# Designing a minibinder against a Pelagicoccus TonB C-terminal domain-containing protein

Target sequence (possibly one domain of the protein): MNKTITVLAIYTLAITGCKTTDRPKNDEGYETPNPMLKDRPSELKDVDIKPTIIRTGDPKLPIEFQGEINAVVSLIVTREGRPLKPHIDKTNYPEYNSLVLAFVDTFEFNSAKHDGNSVAVWVPVPIILSN

Starting binder: QKNNKKSKITPMQIGNFWFVFAGLSEEKIKELIKKLKKAEDKSKSDEEFFEKMEEIMEKFEKEEKQ

Computed backbone of the complex, before any changes:
């Protein structure tokens, strides 16, 4: 049951080197193609062309909501321009996390490019919602 | 038949980052965009801009009415 949430630390840490775990990744020859197993997502700094938002759907804020949600959501923009694995990095209103994630699922993007190919990329998206 | 009081969704790219504002007044959005564009202009990397962006957003949230 050990997870995981310390993904960010892995990126920037000056992990003291050692022969780290760059051996057996996920190269074990899956036999079933998994559509989510396209590529390991890039970081924004590593792509030639950043993704762009084409459109969003509508957030479903309750009519009586009178606050202001301020959240940062990190997500993968896939090679097809769709959001994948969104998660809340920061929010002032955690009770609305499911709503914010559902709103993000409506986003459509132009994908990132690297060396002329569409690539998946992690992006943070600041979102402010109010009625 | 659009009215001004509806939740308007404004996705906007500033630098390499996309922001999504919904339901904010036009004046608040203009002020945020101005601060964010200035911070992007002063930044030498996306990481530097992201750090400044987070500070701007946190400060904006705390000052919401000040």
């Amino acid at each position: 049951m050990n997870k995981t949430i310390t993904v960010l630390a892995i990126y920037t840490l000056a992990i003291t080197g050692c022969k780290t775990t760059d051996r057996p990744k996920n190269d074990e020859g899956y036999e079933t193609p998994n559509p989510m197993l396209k590529d390991r997502p890039s970081e924004l700094k590593d792509v030639d062309i950043k993704p762009t938002i084409i459109r969003t759907g509508d957030p479903k804020l309750p009519i009586e909501f009178q606050g202001e949600i301020n959240a940062v959501v990190s997500l993968i923009v896939t090679r097809e321009g769709r959001p994948l694995k969104p998660h809340i990095d920061k929010t002032n209103y955690p009770e609305y996390n499911s709503l914010v994630l559902a709103f993000v699922d409506t986003f459509e993007f132009n994908s990132a490019k690297h060396d002329g190919n569409s690539v998946a990329v992690w992006v943070p998206v600041p979102i402010i919602l109010s009625n | 038949q659009k009215n001004n009081k509806k939740s308007k969704i404004t996705p906007m790219q500033i630098g390499n980052f996309w922001f999504v504002f919904a339901g904010l007044s036009e004046e608040k959005i203009k002020e945020l965009i101005k601060k964010l564009k200035k911070a992007e202009d002063k930044s030498k990397s996306d990481e530097e801009f992201f750090e400044k962006m987070e500070e701007i957003m946190e400060k904006f949230e705390k000052e919401e009415k000040q």

All structures and outcomes here are computed predictions, and none has been measured in a lab.

## The binder's strands and second helix

The first design changes the starting binder with I9M and M57H. I9, on the first strand, rests against target P59 and F103, while M57, on the second helix, meets target I128. The pair is predicted to weaken binding. No reliable pose emerges, so there are no new contacts to read, though either change could disturb a hydrophobic fit.

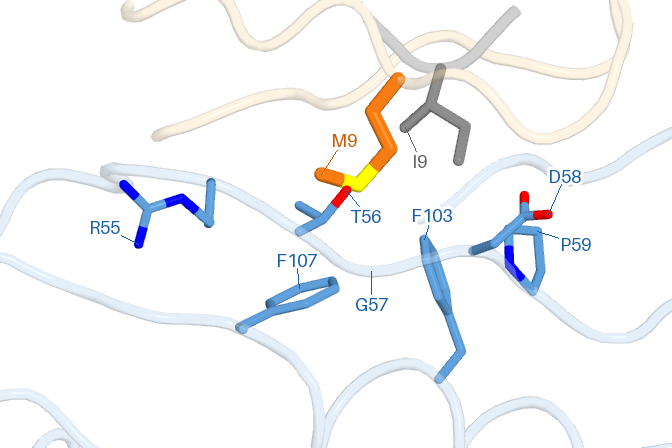
I9M overlaid on the earlier pose near target P59 and F103, with the old side chain gray, the new one orange and target residues blue. Dashes in these pictures mark polar contacts in a single prediction; the text follows the consensus of the predictions, so the two can differ.

Next come D46Q and F50L, at second-helix positions with no steady hold on the target. The design comes out behind the starting binder in the prediction. It has no dependable placement, and the original contacts don't explain why.

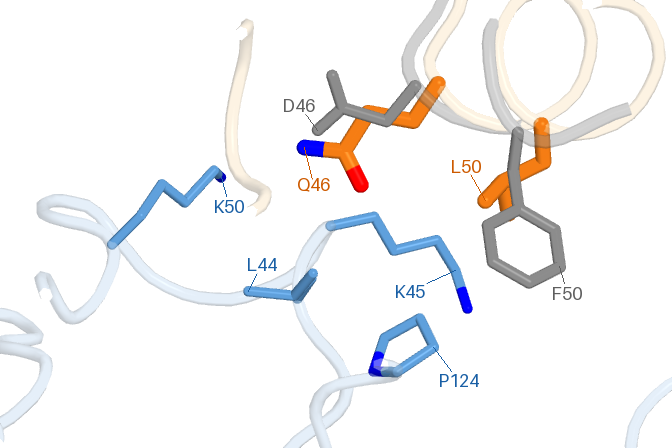
F50L and D46Q on the earlier pose, with target L44, K45, K50 and P124.

V20A is paired with D46T. D46 makes no lasting contact, but V20, on the second strand, lies against target F103 and F107 and forms backbone hydrogen bonds with target P126 and I128. Predicted affinity is lower, and the pose is uncertain. Alanine may leave a gap beside the aromatic rings, although its effect isn't isolated.

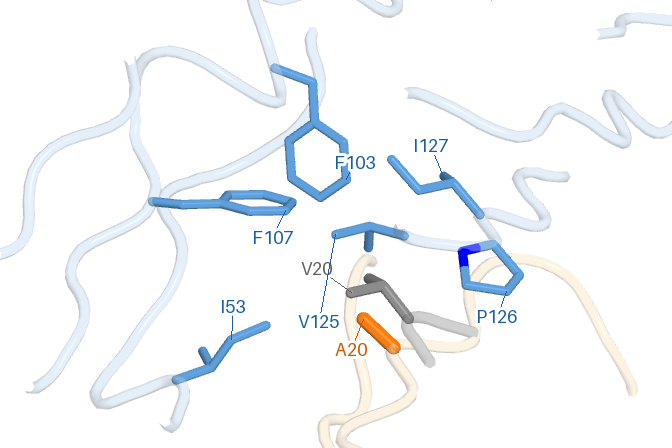
V20A on the earlier pose, near target F103, F107 and P126.

W18L and V20I both alter the second strand. W18 hydrogen-bonds to the backbone of target P51 and lies along target T52 and I53, and V20 sits against the two target phenylalanines. The modelled interaction gets weaker, with no convincing pose. Leucine lacks tryptophan's ring NH, and isoleucine could crowd a site that suits valine.

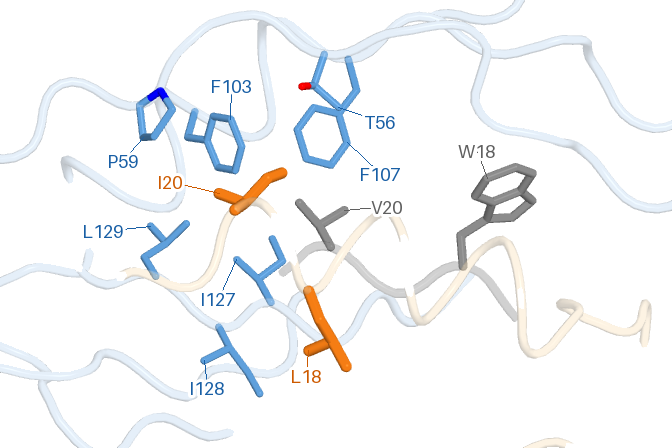
W18L and V20I on the earlier pose, with target P59, F103, F107 and I127.

E47N and E58D change two second-helix glutamates, neither in regular contact with the target. This design is predicted to weaken binding, and the model cannot place it with confidence. Contacts offer no explanation, though both replacements generally favor helices less than glutamate does.

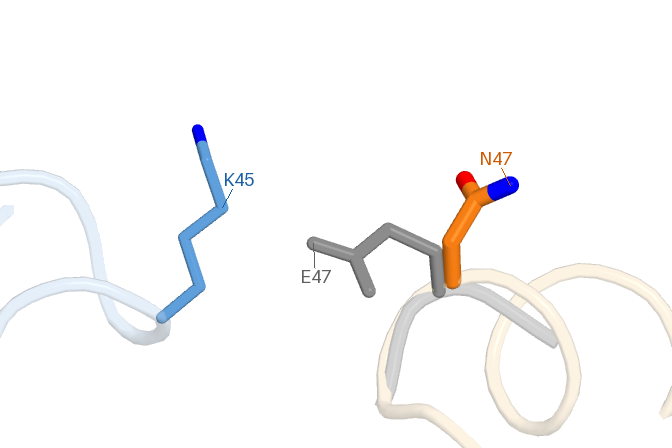
E47N on the earlier pose, near target K45.

W18E and F21R put charges on the second strand, where W18 lies along target P51 to I53 and F21 covers target I128. The result falls behind in the prediction, without a trustworthy pose. Charged groups are probably poor substitutes for rings on these largely nonpolar surfaces.

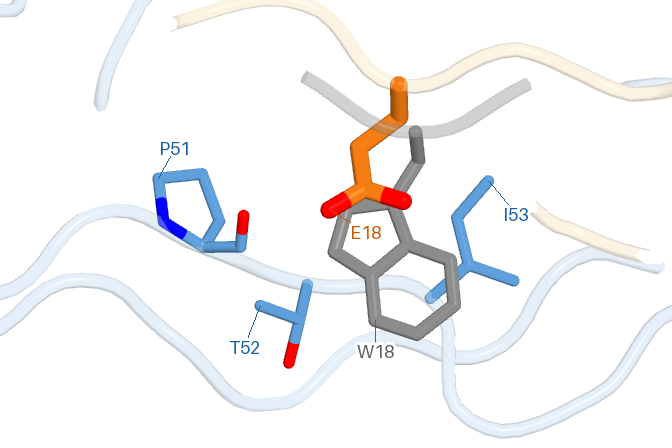
W18E beside target P51, T52 and I53.

Another design combines I9L with A22I. I9 contacts target P59 and F103, while A22 touches target L129 and makes backbone hydrogen bonds to target I128 and S130. Predicted affinity drops and no clear pose forms. Isoleucine may be too bulky where the backbones pair, but I9L could also be responsible.

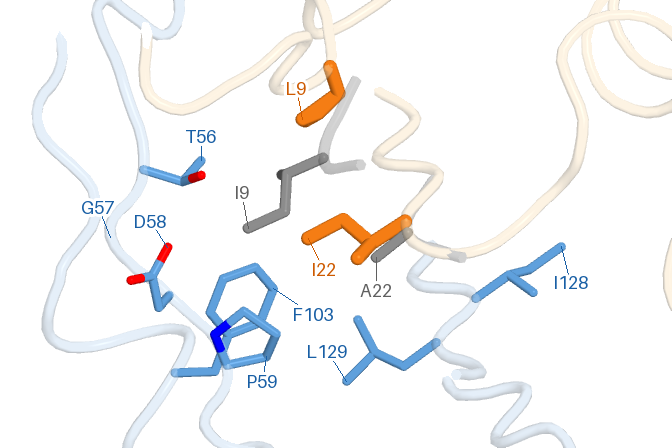
A22I and I9L, with target P59, F103, I128 and L129.

## The loops around the second strand

N16D and K65N are both loop changes to the starting binder. N16 only grazes target L44 and K50, and K65 has no consistent partner. The modelled interaction gets much stronger, making this the running best. D16 now lies against target K50, and binder E54 reaches target K90, while N65 stays free. An acid next to a lysine is a plausible reason, though the two changes aren't tested separately.

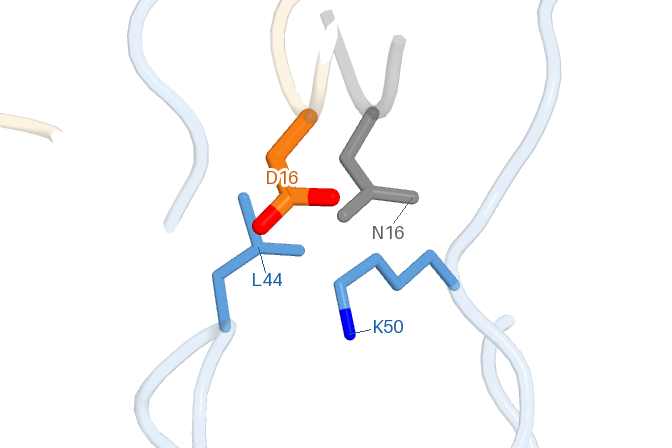
N16D near target L44 and K50.

On that background come N3E, in the unattached N-terminal tail, and W18F, which replaces the tryptophan hydrogen-bonded to target P51. The design comes out behind in the prediction. E3 finds no partner. F18 touches target P51, T52, F109, V123 and V125, but loses the hydrogen bond and the contact with target I53. Helix contacts also shift, with binder E54 leaving target K90. Tryptophan's reach and ring NH may matter more than extra nonpolar neighbors.

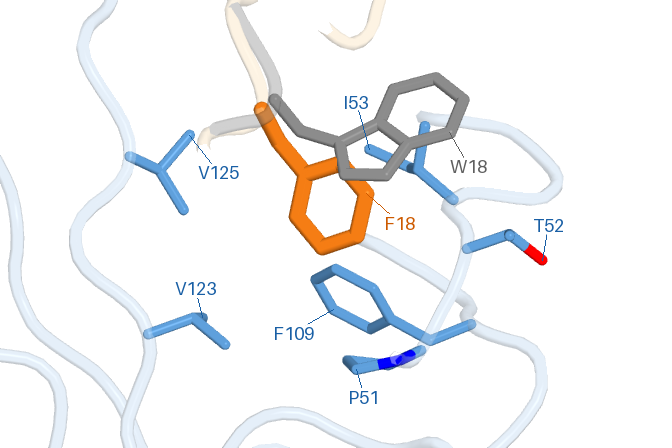
W18F among target P51, T52, I53, F109, V123 and V125.

L24W enlarges a loop residue that leans on target I128, and E51A trims a helix residue with no steady contact. Predicted affinity is far lower. W24 keeps I128 and adds packing and a hydrogen bond with target E68, while A51 touches nothing consistently. These gains don't explain the outcome, a reminder that more contacts need not make a better design.

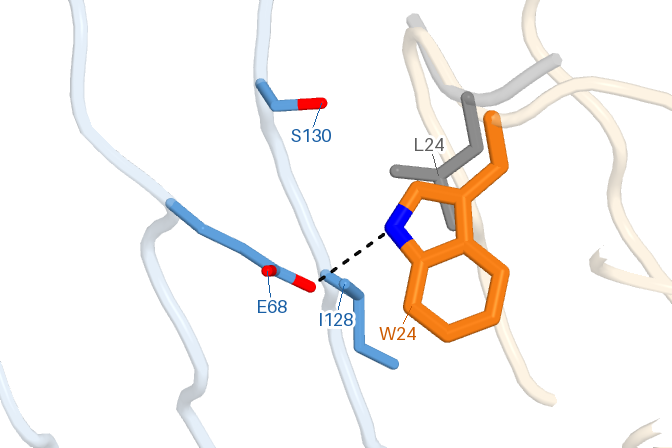
L24W near target E68, I128 and S130.

## The N-terminal tail and its neighbors across the interface

K2S in the tail and D46N in the second helix both replace residues without stable target contacts. Together they are predicted to strengthen binding, and both join the running best. Neither new side chain engages the target. Elsewhere, binder M53 meets target P126 and binder M57 makes a backbone hydrogen bond with target N70, while binder E54 leaves target K90. Any benefit looks indirect, and those same shifts accompanied N3E and W18F, so they cannot explain it alone.

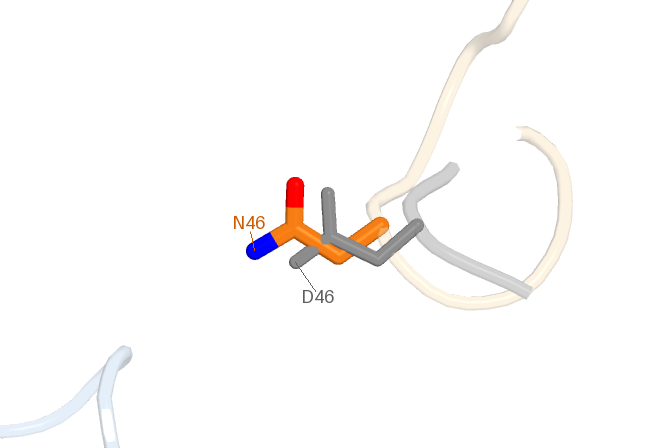
D46N, with no target residue close enough to be drawn.

S7L changes a tail residue that brushes target P59 and S130, and E64N removes a binder acid pressed against target E68. The design comes out ahead in the prediction and becomes the running best. L7 settles against target L61, while N64 hardly reaches E68. Added hydrophobic packing and relief of like-charge repulsion are both reasonable explanations.

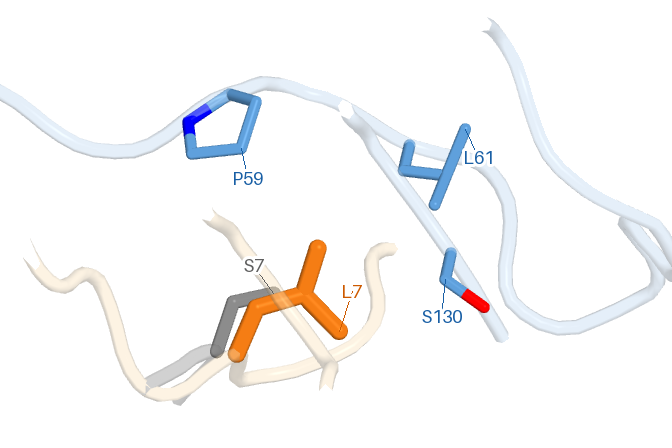
S7L with target P59, L61 and S130.

Next are N3F and M53I. In the running best, N3 pairs its backbone with target I63, and binder M53 rests on target P126. Predicted affinity is higher, so both changes are carried forward. F3 lies against target K60, and the binder's new I53 only skims P126. Binder N4 gains a backbone hydrogen bond with target L61 and a hydrogen bond to target N131, while binder K28 forms a salt bridge with target E68. The ring may help seat the tail along the lysine's nonpolar stem, though M53I could contribute too.

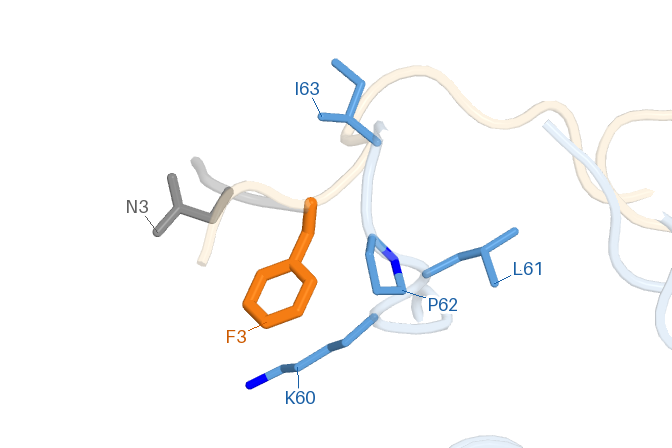
N3F alongside target K60, L61, P62 and I63.

L7M and I9L are conservative changes: L7 now contacts target P59 and L61, and I9 contacts target P59 and F103. The modelled interaction gets weaker. Both replacements keep those partners, but binder P11 loses target I53 and binder F50 loses target P126, which binder M57 picks up. Side-chain shape may set how the strand sits, which would fit the earlier designs that replaced I9.

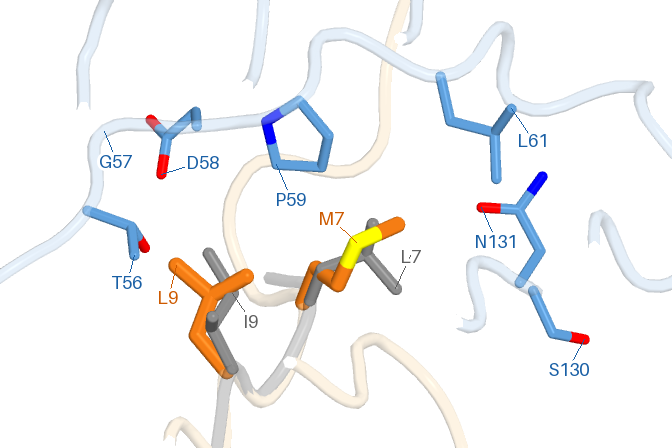
I9L and L7M near target P59, L61 and N131.

E47Y alters a helix position with no steady contact, and E61D shortens a residue that touches target N70 and hydrogen-bonds to target N92. Predicted affinity is essentially unchanged, and the running best stays. D61 keeps the same interactions, Y47 finds no partner, and binder D16 forms a salt bridge with target K50. The asparagines seem to accept either length of acid.

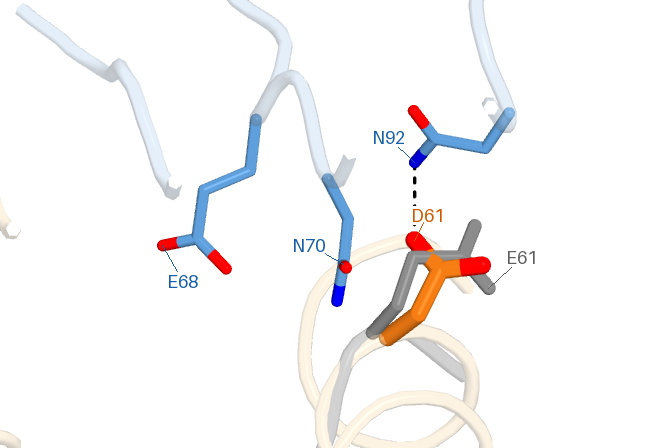
E61D, with the old binder laid onto the new pose near target E68, N70 and N92.

N4H comes with D41K. N4 is hydrogen-bonded to target L61 and N131, whereas D41, on the first helix, has no regular target contact. The design comes out level in the prediction and isn't kept. H4 gives up those bonds and takes over target K60 from F3, while K41 stays free. F3 replaces binder S2 in backbone pairing with target I63, so the tail appears to have more than one workable arrangement.

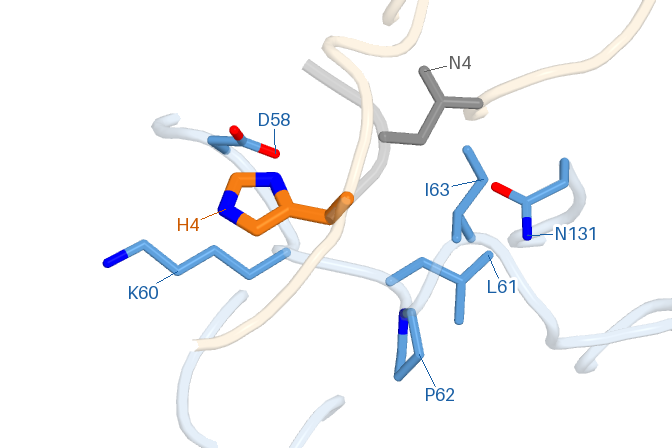
N4H near target K60, L61, I63 and N131.

## The helices and the surface around target P126 and I128

L32M changes a first-helix residue that scarcely touches target I128. With it comes F50Y, whose original ring now sits against target V72, P124 and P126. The pair is predicted to weaken binding. M32 remains marginal, and Y50 keeps V72 and P124 but loses P126, which binder I53 and M57 now contact. The added hydroxyl may displace the ring. F50L also appeared in a design that fell behind, but neither change is tested alone.

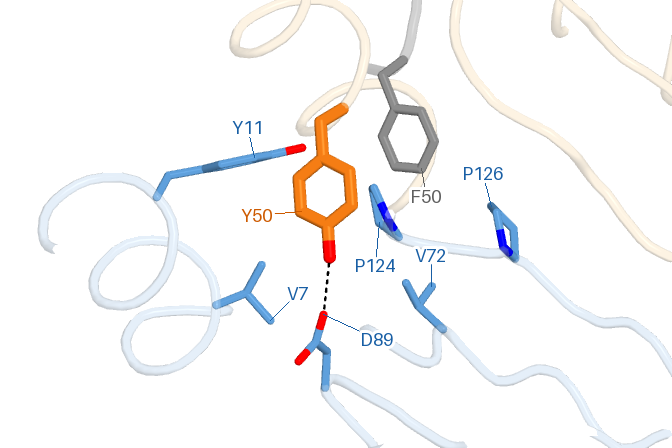
F50Y near target V72, P124 and P126.

E61R reverses the charge beside target N70 and N92, and N65G removes a side chain that only brushes target G67, E68 and N92. The modelled interaction stays about the same, so the running best stands. R61 touches both asparagines and hydrogen-bonds to N70, including its backbone. G65 hardly meets the target, and binder F50 slips off target V72 and P126. Since amides both donate and accept hydrogen bonds, charge at position 61 probably matters little.

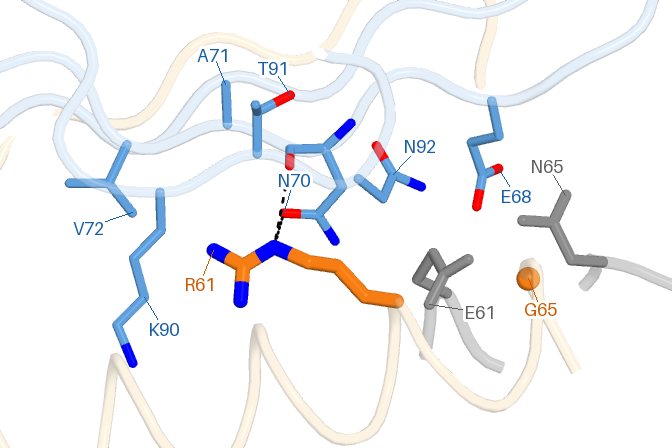
E61R and N65G with target E68, N70 and N92.

F3R and F21E replace the rings lying on target K60 and I128, respectively. The design comes out far behind in the prediction, with no reliable pose. Arginine could be repelled by K60, and glutamate suits a hydrophobic contact poorly. F21R also belonged to a design that lost its pose, suggesting that position 21 dislikes either charge.

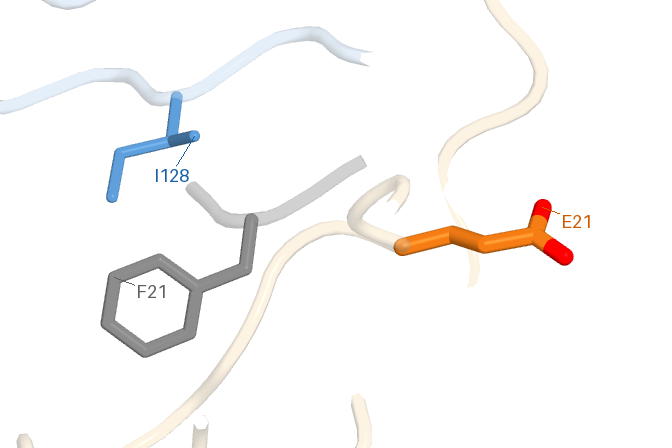
F21E on the earlier pose, beside target I128.

## What this target wants from a binder

The overall best is the design that added N3F and M53I, and it also carries N16D, K65N, K2S, D46N, S7L and E64N. Its predicted affinity is far higher than the starting binder's, and its interface is modelled with confidence.

Final binder: QSFNKKLKITPMQIGDFWFVFAGLSEEKIKELIKKLKKAEDKSKSNEEFFEKIEEIMEKFEKENNQ

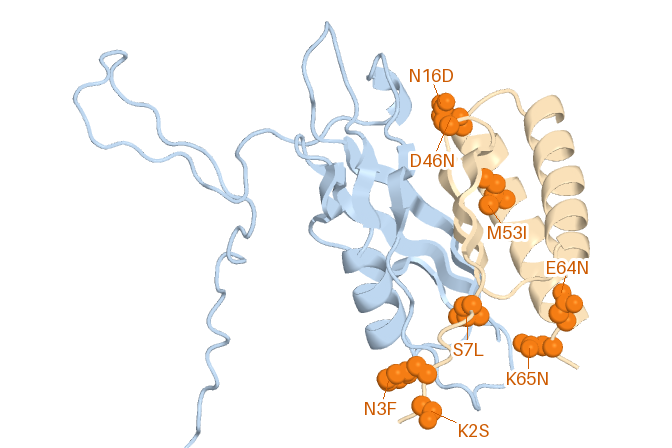
The final complex, with the target pale blue, the binder pale orange and side chains that differ from the start shown as orange spheres.

Because the changes came in pairs, single-position preferences are inferences. The predictions favor a binder strand that pairs with the target's P126 to S130 backbone through V20 and A22, with valine against target F103 and F107 and a small residue at 22. Around it, they favor tryptophan at 18 along target P51 to I53, isoleucine at 9 against target P59 and F103, and phenylalanine at 50 over target V72, P124 and P126. Target I128 is covered by nonpolar binder residues F21, L24, M57 and F60.

At the edges, the predictions favor an acid at binder position 16 near target K50 and a neutral residue at 64 near target E68. In the tail, they favor phenylalanine at 3 on target K60 and leucine at 7 on target P59 and L61. Binder position 61 accepts polar side chains of either charge, and position 4 tolerates histidine.

The predictions argue against charges at binder positions 18 and 21, extra bulk at 22 or 24, and even conservative replacements at 9, 18, 20 and 50.